User: The site here mixes acidic helix faces, a positively charged loop and a small greasy strand patch. How can one nanobody suit all three? The target is the HTH hxlR-type domain-containing protein from Candidatus Bathyarchaeota archaeon.

Target sequence: MLTKKEKSRNIGIFGKSFVIEILEAVSEKPRRFVDLKEHCPNDKTRTDRLRSLKKNGLLKSIIIEVKGQSFIHYAITEKGEKALNLLQQLEAMTQT
Starting nanobody sequence: QVQLVESGGGLVQAGGSLRLSCTASGRTGSIINMAWFRQAPGKEREFLATVLIRDGSTYYMDSVKGRFTISRDKGKNTVYLQMDSLKPEDTAVYYCTARAPGRGSGRYWGQGTQVTVSS

Backbone model:
Amino acid sequence: MLTKKEKSRNIGIFGKSFVIEILEAVSEKPRRFVDLKEHCPNDKTRTDRLRSLKKNGLLKSIIIEVKGQSFIHYAITEKGEKALNLLQQLEAMTQT
Amino acid sequence: QVQLVESGGGLVQAGGSLRLSCTASGRTGSIINMAWFRQAPGKEREFLATVLIRDGSTYYMDSVKGRFTISRDKGKNTVYLQMDSLKPEDTAVYYCTARAPGRGSGRYWGQGTQVTVSS
């Protein structure tokens, strides 16, 4: 029995707060979790957004050395670039 | 919509310098940022540096910070990558890229220019 498997469209992530801001930030350069605080201030929300964006293939984790230590950075994927482009176009439709 | 043409690659000895340039043409008014990536044989493309068109802010990957400098000529939609203190590890194809909302992914790539650093 799979009535929950007849899902609505899986676009809900794109309506969540801070998704555009996070995608824009990582499209400029790879960024660490802490570096994204200015784009998504709440740690729990930031964790949830990054997990969801990564699960949907819009971001990936990469390891980059900073001052001799390795840190996880989030980088935009090709799929994430396309998603961000579409979101920015939608956003522009509401600007005057 | 946006075309990117790189130039300035070549062969250089370790410790030397090169300056790459990239000129954007087409619908350049919508460009948000321009950046440089590189790809060494057998590796994924890696980010190097970006400049935001709106305010000129620059960002660098730590491994090249202090050796590479991105800059732009605002009037010609041209960006440069000044590469100093080159190492054999910097050998790669260097790509110019621009982000401009529109068709496709919104990210445009040049054809790349080869940089070879000999020891």

Reply: By meeting each patch with its own chemistry. In the starting nanobody's CDR3, R99 and R107 both form salt bridges with the target's E81. In and beside CDR2, L52 packs on the target's E28, Y59 on K29 and M61 on I64. All structures and outcomes here are computer predictions judged at the interface, not measurements, so real binding is unknown. The start is the first reference, replaced only when a variant is predicted to bind better.

User: The first step joins T to K at position 50, Y to D at position 59, G to T at position 102 and R to S at position 107. Would it be expected to raise or lower binding?

Reply: Lower it, most likely, and by a lot. In the reference, Y59 packs on the target's K29, G102 makes backbone hydrogen bonds to N85 and Q89, and R107 bonds to the backbone of S27 and pairs with E81. T50 only grazes E28. The variant settles into no clear predicted pose. Serine's missing charge may matter, but four edits share the blame. The reference stays.

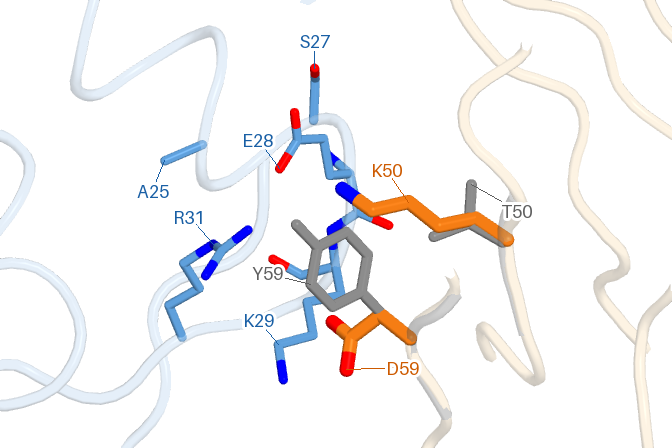
T50K and Y59D near target A25, S27, E28, K29 and R31, laid onto the earlier pose; old side chains gray, new ones orange, target residues blue. Only one of the repeated predictions is pictured each time, with dashes for its possible hydrogen bonds; the description keeps to bonds found in a majority of the models.

User: Next, A to L at position 100 with G to K at position 104, both in CDR3. Would this variant bind the target less well than the reference?

Reply: Yes, far less well, by prediction. A100 lightly touches the target's N85, and G104 makes a backbone hydrogen bond to it. With both edits the model finds no reliable arrangement. Added bulk in a close-fitting loop is a plausible cause, though the edits can't be separated. The reference stays.

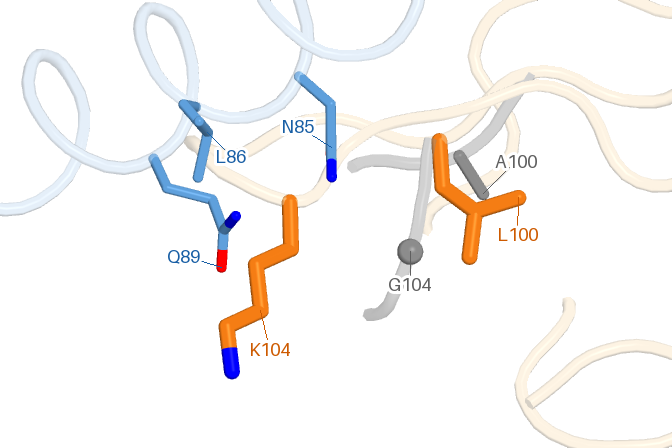
A100L and G104K near target N85, L86 and Q89, laid onto the earlier pose.

User: Classify the variant with G to A at position 102 and R to K at position 107: affinity-enhancing, affinity-reducing or neutral?

Reply: Affinity-reducing, strongly so in the prediction. The reference has G102's backbone bonds to the target's N85 and Q89, and R107's links to S27 and E81. Neither set can be confirmed in the variant, whose pose is unclear. Lysine keeps the positive charge, so charge alone probably doesn't explain the loss; which edit matters more is open. The reference stays.

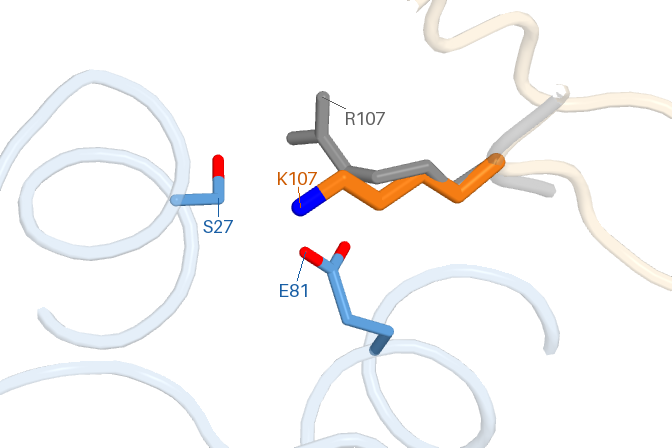
R107K near target S27 and E81, laid onto the earlier pose.

User: Now L to N at position 52 in CDR2 and G to R at position 106 in CDR3. Does this pair improve binding, or is it a liability?

Reply: It's a liability, and a large one as modelled. L52 packs on the target's E28, while G106 just brushes N85. The variant's placement is uncertain. Asparagine is more polar than leucine and arginine far bulkier than glycine, so either could plausibly hurt. The reference stays.

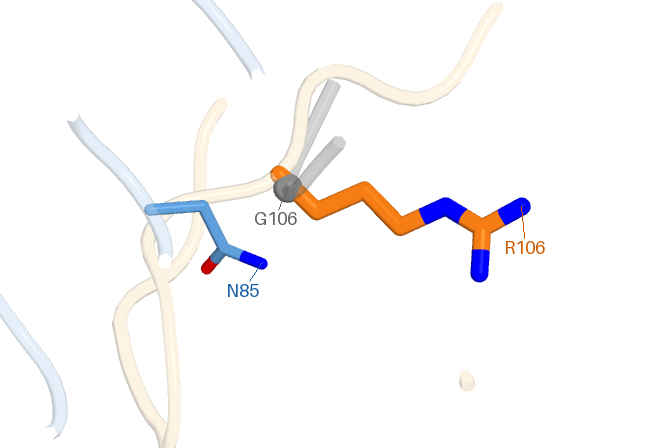
G106R near target N85, laid onto the earlier pose.

User: In which direction would P to K at position 101 and S to G at position 105, both in CDR3, push binding?

Reply: Downward, with a large predicted drop. P101 packs on the target's Q88, and S105 on E81 and K82. Those contacts can't be traced in the variant, which has no dependable pose. Glycine gives up a side chain and lysine adds a long charged one; the pair doesn't show which counts. The reference stays.

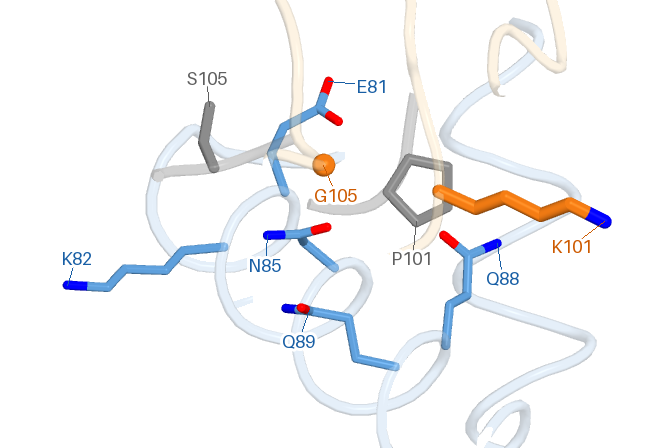
P101K and S105G near target E81, K82, N85, Q88 and Q89, laid onto the earlier pose.

User: A single edit next: R to I at position 107 in CDR3. How should it be ranked against the reference?

Reply: Far below the reference, by prediction. R107 bonds to the backbone of the target's S27 and forms a salt bridge with E81. Isoleucine has neither charge nor hydrogen-bonding groups in its side chain, which likely explains why no convincing pose emerges. Here the edit stands alone, so the loss belongs to it. The reference stays.

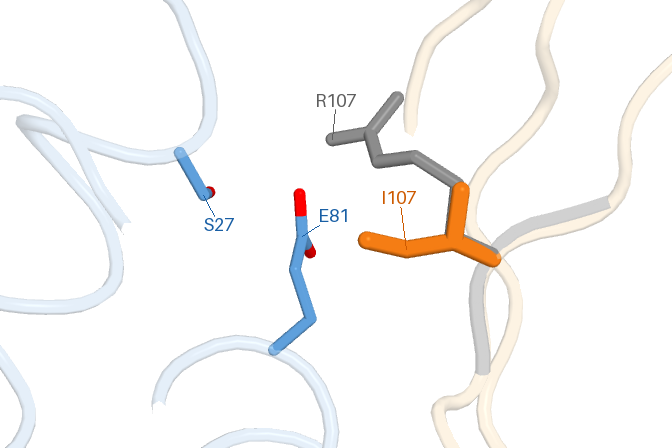
R107I near target S27 and E81, laid onto the earlier pose.

User: Take I to A at position 32, Y to A at position 59, P to I at position 101 and S to E at position 105. Would binding be expected to rise or fall?

Reply: Fall, most likely, and steeply. In CDR1, I32 barely reaches the target's Q88; Y59 packs on K29, P101 on Q88, and S105 on E81 and K82. The variant's pose is unresolved. Glutamate near E81 may add repulsion, and alanine loses the aromatic ring, but the four effects are tangled. The reference stays.

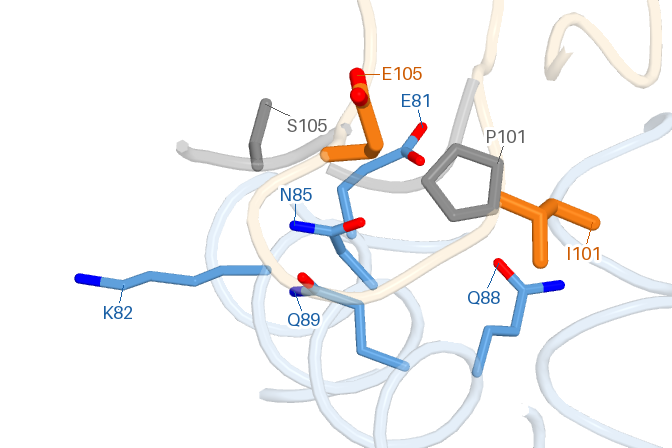
P101I and S105E near target E81, K82, N85, Q88 and Q89, laid onto the earlier pose.

User: Consider R to K at position 54, Y to F at position 59, P to S at position 101 and S to G at position 105. Would this variant bind less well than the reference?

Reply: No, it is predicted to bind better. F59 packs on the target's K29, P30 and I64, where Y59 met only K29. K54 lightly touches E38; S101 and G105 make only slight contacts. The whole pose shifts: I32 and N33 now pack on E28, and N33 bonds to its backbone, while F47 loses K29 and D62 loses V66. Phenylalanine's greasier ring plausibly suits P30 and I64, but credit is shared. All four edits carry forward in the new reference.

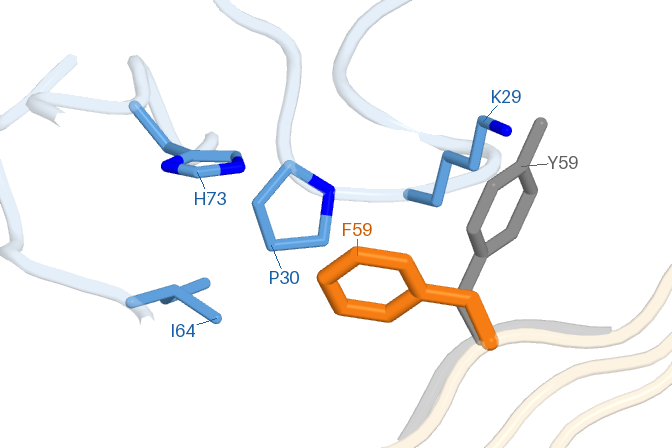
Y59F near target K29, P30, I64 and H73, with the old binder laid onto the new pose.

User: From there, I to Y at position 32, N to H at position 33, S to H at position 101 and R to Y at position 107. How would you classify this variant?

Reply: Affinity-reducing, with a large predicted loss. I32 and N33 meet the target's E28, S101 grazes E24 and Q88, and R107 links to S27, E81 and N85. The variant yields no trustworthy pose. Tyrosine cannot replace arginine's positive charge opposite E81, a likely factor among four. The reference stays.

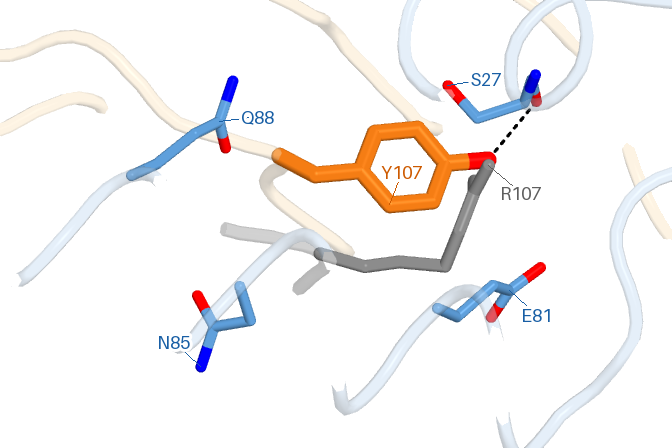
R107Y near target S27, E81, N85 and Q88.

User: Does the combination of L to Y at position 52, F to D at position 59, R to K at position 99 and G to M at position 102 improve binding, or is it a liability?

Reply: It's a liability, again a large one in the prediction. L52 packs on the target's E28 and F59 on K29, P30 and I64. R99 pairs with E81, packs on L84 and bonds to S27, N85 and Q88; G102 has no steady contact. The variant's pose is lost. Aspartate probably suits the greasy part of F59's surroundings poorly, but no edit is isolated. The reference stays.

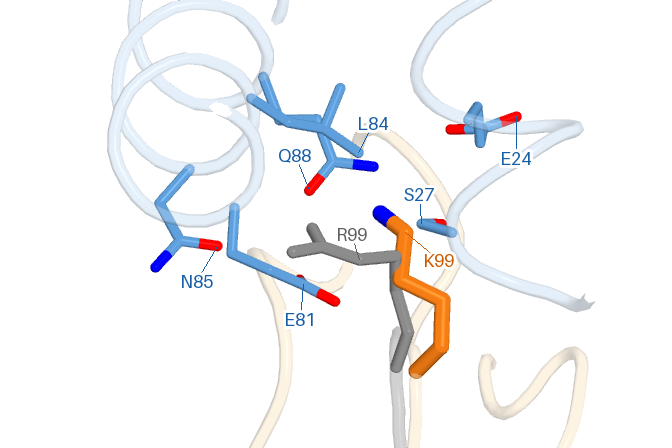
R99K near target E24, S27, E81, L84, N85 and Q88, laid onto the earlier pose.

User: Which way would N to K at position 33, T to K at position 50, R to M at position 103 and G to N at position 105 push binding?

Reply: Downward, by a wide predicted margin. N33 and T50 both bond to the backbone of the target's E28, and R103 to that of A92; G105 is only a light touch. None of this survives in a clear pose. Two added lysines near K29 may bring repulsion, though the edits act together. The reference stays.

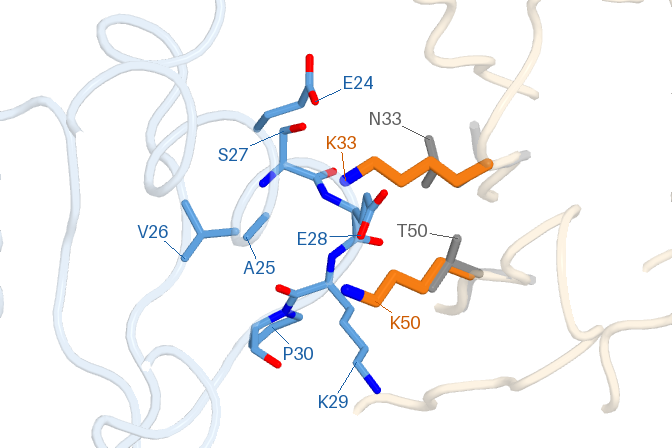
N33K and T50K near target E24, A25, V26, S27, E28, K29 and P30, laid onto the earlier pose.

User: How should G to F at position 102 with G to N at position 106 rank against the reference?

Reply: Far below the reference, as computed. G102 has no steady target contact, but G106 makes a backbone hydrogen bond to the target's Q88. The variant shows no settled binding mode. Larger side chains may disturb the loop, but the pair leaves the culprit open. The reference stays.

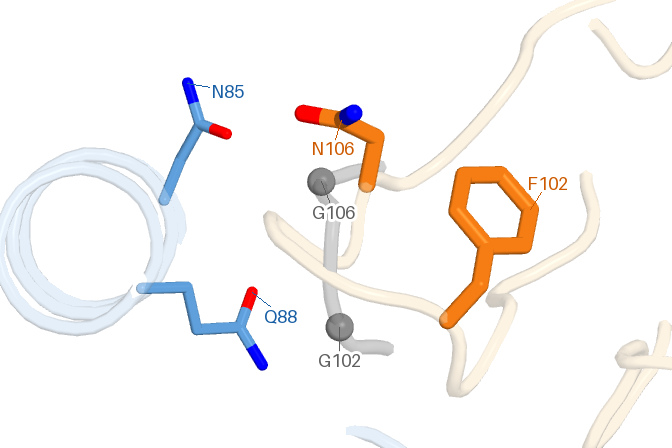
G102F and G106N near target N85 and Q88.

User: What about K to G at position 54 and R to G at position 99: would binding be expected to rise or fall?

Reply: Fall, most likely, and heavily. K54 merely touches the target's E38, while R99 pairs with E81, packs on L84 and bonds to S27, N85 and Q88. Glycine offers no side chain for any of this, a likely reason the pose dissolves. R99 had more to lose, but the pair doesn't prove it decisive. The reference stays.

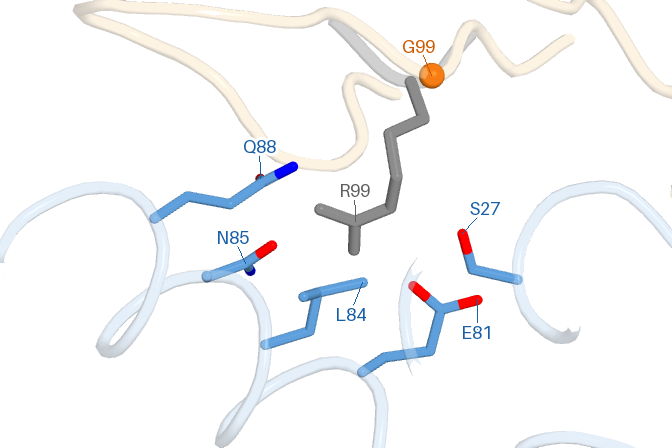
R99G near target S27, E81, L84, N85 and Q88, laid onto the earlier pose.

User: One edit now, I to A at position 53 in CDR2. Would the variant bind less well than the reference?

Reply: No, it is predicted to bind better. Neither I53 nor A53 steadily contacts the target. Elsewhere, T50 gains packing on K29 and A100 a backbone hydrogen bond to Q88. The smaller side chain may ease the loop indirectly, but the contacts don't really explain the gain. A53 carries forward in the new reference.

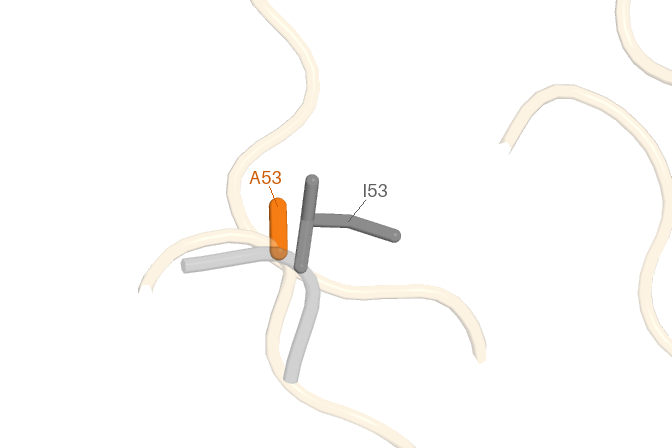
I53A, with no target residue close enough to be drawn.

User: Classify the variant with I to L at position 32 and R to K at position 103.

Reply: Affinity-enhancing, by prediction. L32 packs on the target's E24 as well as E28, where I32 met only E28. K103 just touches A92, giving up R103's bond to the backbone of T96; T50's packing on K29 and R99's bond to S27 also go. Leucine's different shape may account for the wider packing, but credit stays shared. Both edits carry forward.

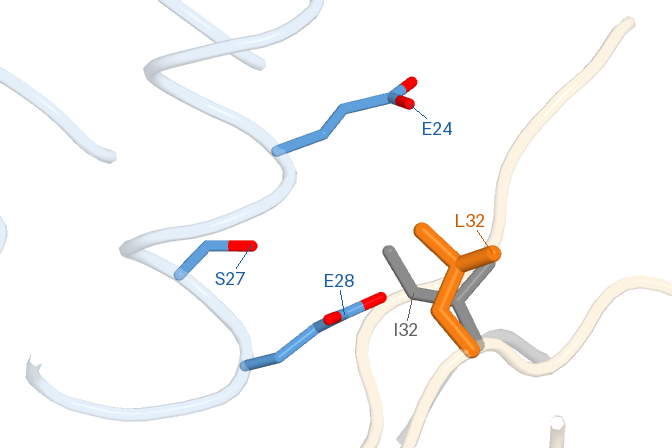
I32L near target E24, S27 and E28.

User: Does N to S at position 33, T to D at position 50, F to D at position 59 and G to V at position 106 improve binding, or is it a liability?

Reply: It's a liability, with a large predicted loss. N33 and T50 bond to the backbone of the target's E28, F59 packs on K29, P30, I64 and H73, and G106 makes a backbone bond to Q88. The variant has no clear pose. Aspartate at 50 may repel E28, but the four edits are inseparable. The reference stays.

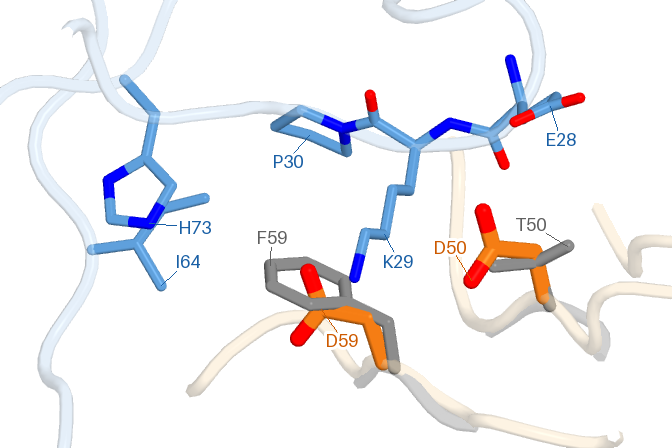
T50D and F59D near target E28, K29, P30, I64 and H73, laid onto the earlier pose.

User: In which direction does L to R at position 52 alone push binding?

Reply: Downward, by a plain predicted margin. R52 swaps L52's packing on the target's E28 for a salt bridge with it, but now sits near the positive K29 and R31. L32 loses E24 and E28, and N33 its bond to E28's backbone, outweighing new contacts from M61, R99 and R107. Repulsion between like charges is a likely cause. The reference stays.

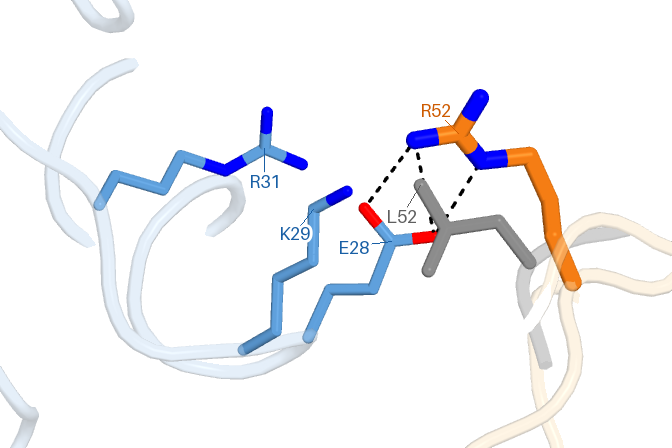
L52R near target E28, K29 and R31.

User: And L to I at position 52 alone: where does it rank?

Reply: Level with the reference, by prediction. I52 still packs on the target's E28, as L52 does, though K54 loses its salt bridge with E38. Similar size and greasiness probably explain the tie. With no gain, L52 stays.

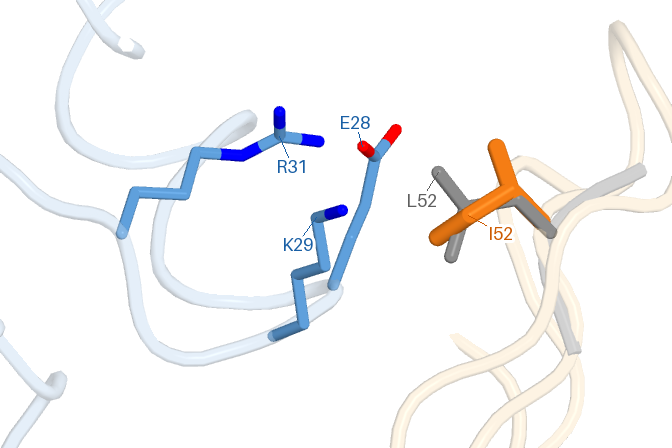
L52I near target E28, K29 and R31.

User: Which design is the overall best, then?

Reply: The reference set by the I32L and R103K step. It is predicted to bind far better than the start, and also carries R54K, Y59F, P101S, S105G and I53A.

Final nanobody sequence: QVQLVESGGGLVQAGGSLRLSCTASGRTGSILNMAWFRQAPGKEREFLATVLAKDGSTFYMDSVKGRFTISRDKGKNTVYLQMDSLKPEDTAVYYCTARASGKGGGRYWGQGTQVTVSS

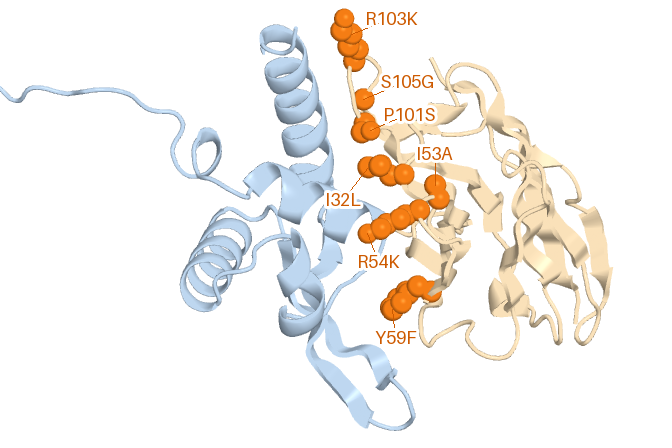
The whole final complex, target pale blue and binder pale orange, with side chains changed from the start as orange spheres.

User: What does this target want from a binder?

Reply: The predictions favor arginine at 99 and 107, facing the target's E81. Only R107I was tested alone, with a large loss; lysine at either position failed in company. Position 52 wants a compact greasy side chain over E28: leucine and isoleucine tie, while arginine alone is worse. Position 59 favors an aromatic ring, with phenylalanine reaching K29, P30, I64 and H73; aspartate and alanine there failed only within groups.

Keeping N33 and T50, which bond to E28's backbone, looks prudent, as does leucine at 32 and lysine at 54, near E38. The CDR3 glycines at 102, 104 and 106 are best left small, since every larger replacement failed, though always alongside other edits. Alanine at 53 helps for reasons the contacts leave unclear. Above all, avoid removing the positive charge facing E81 or adding one at 52, beside K29 and R31.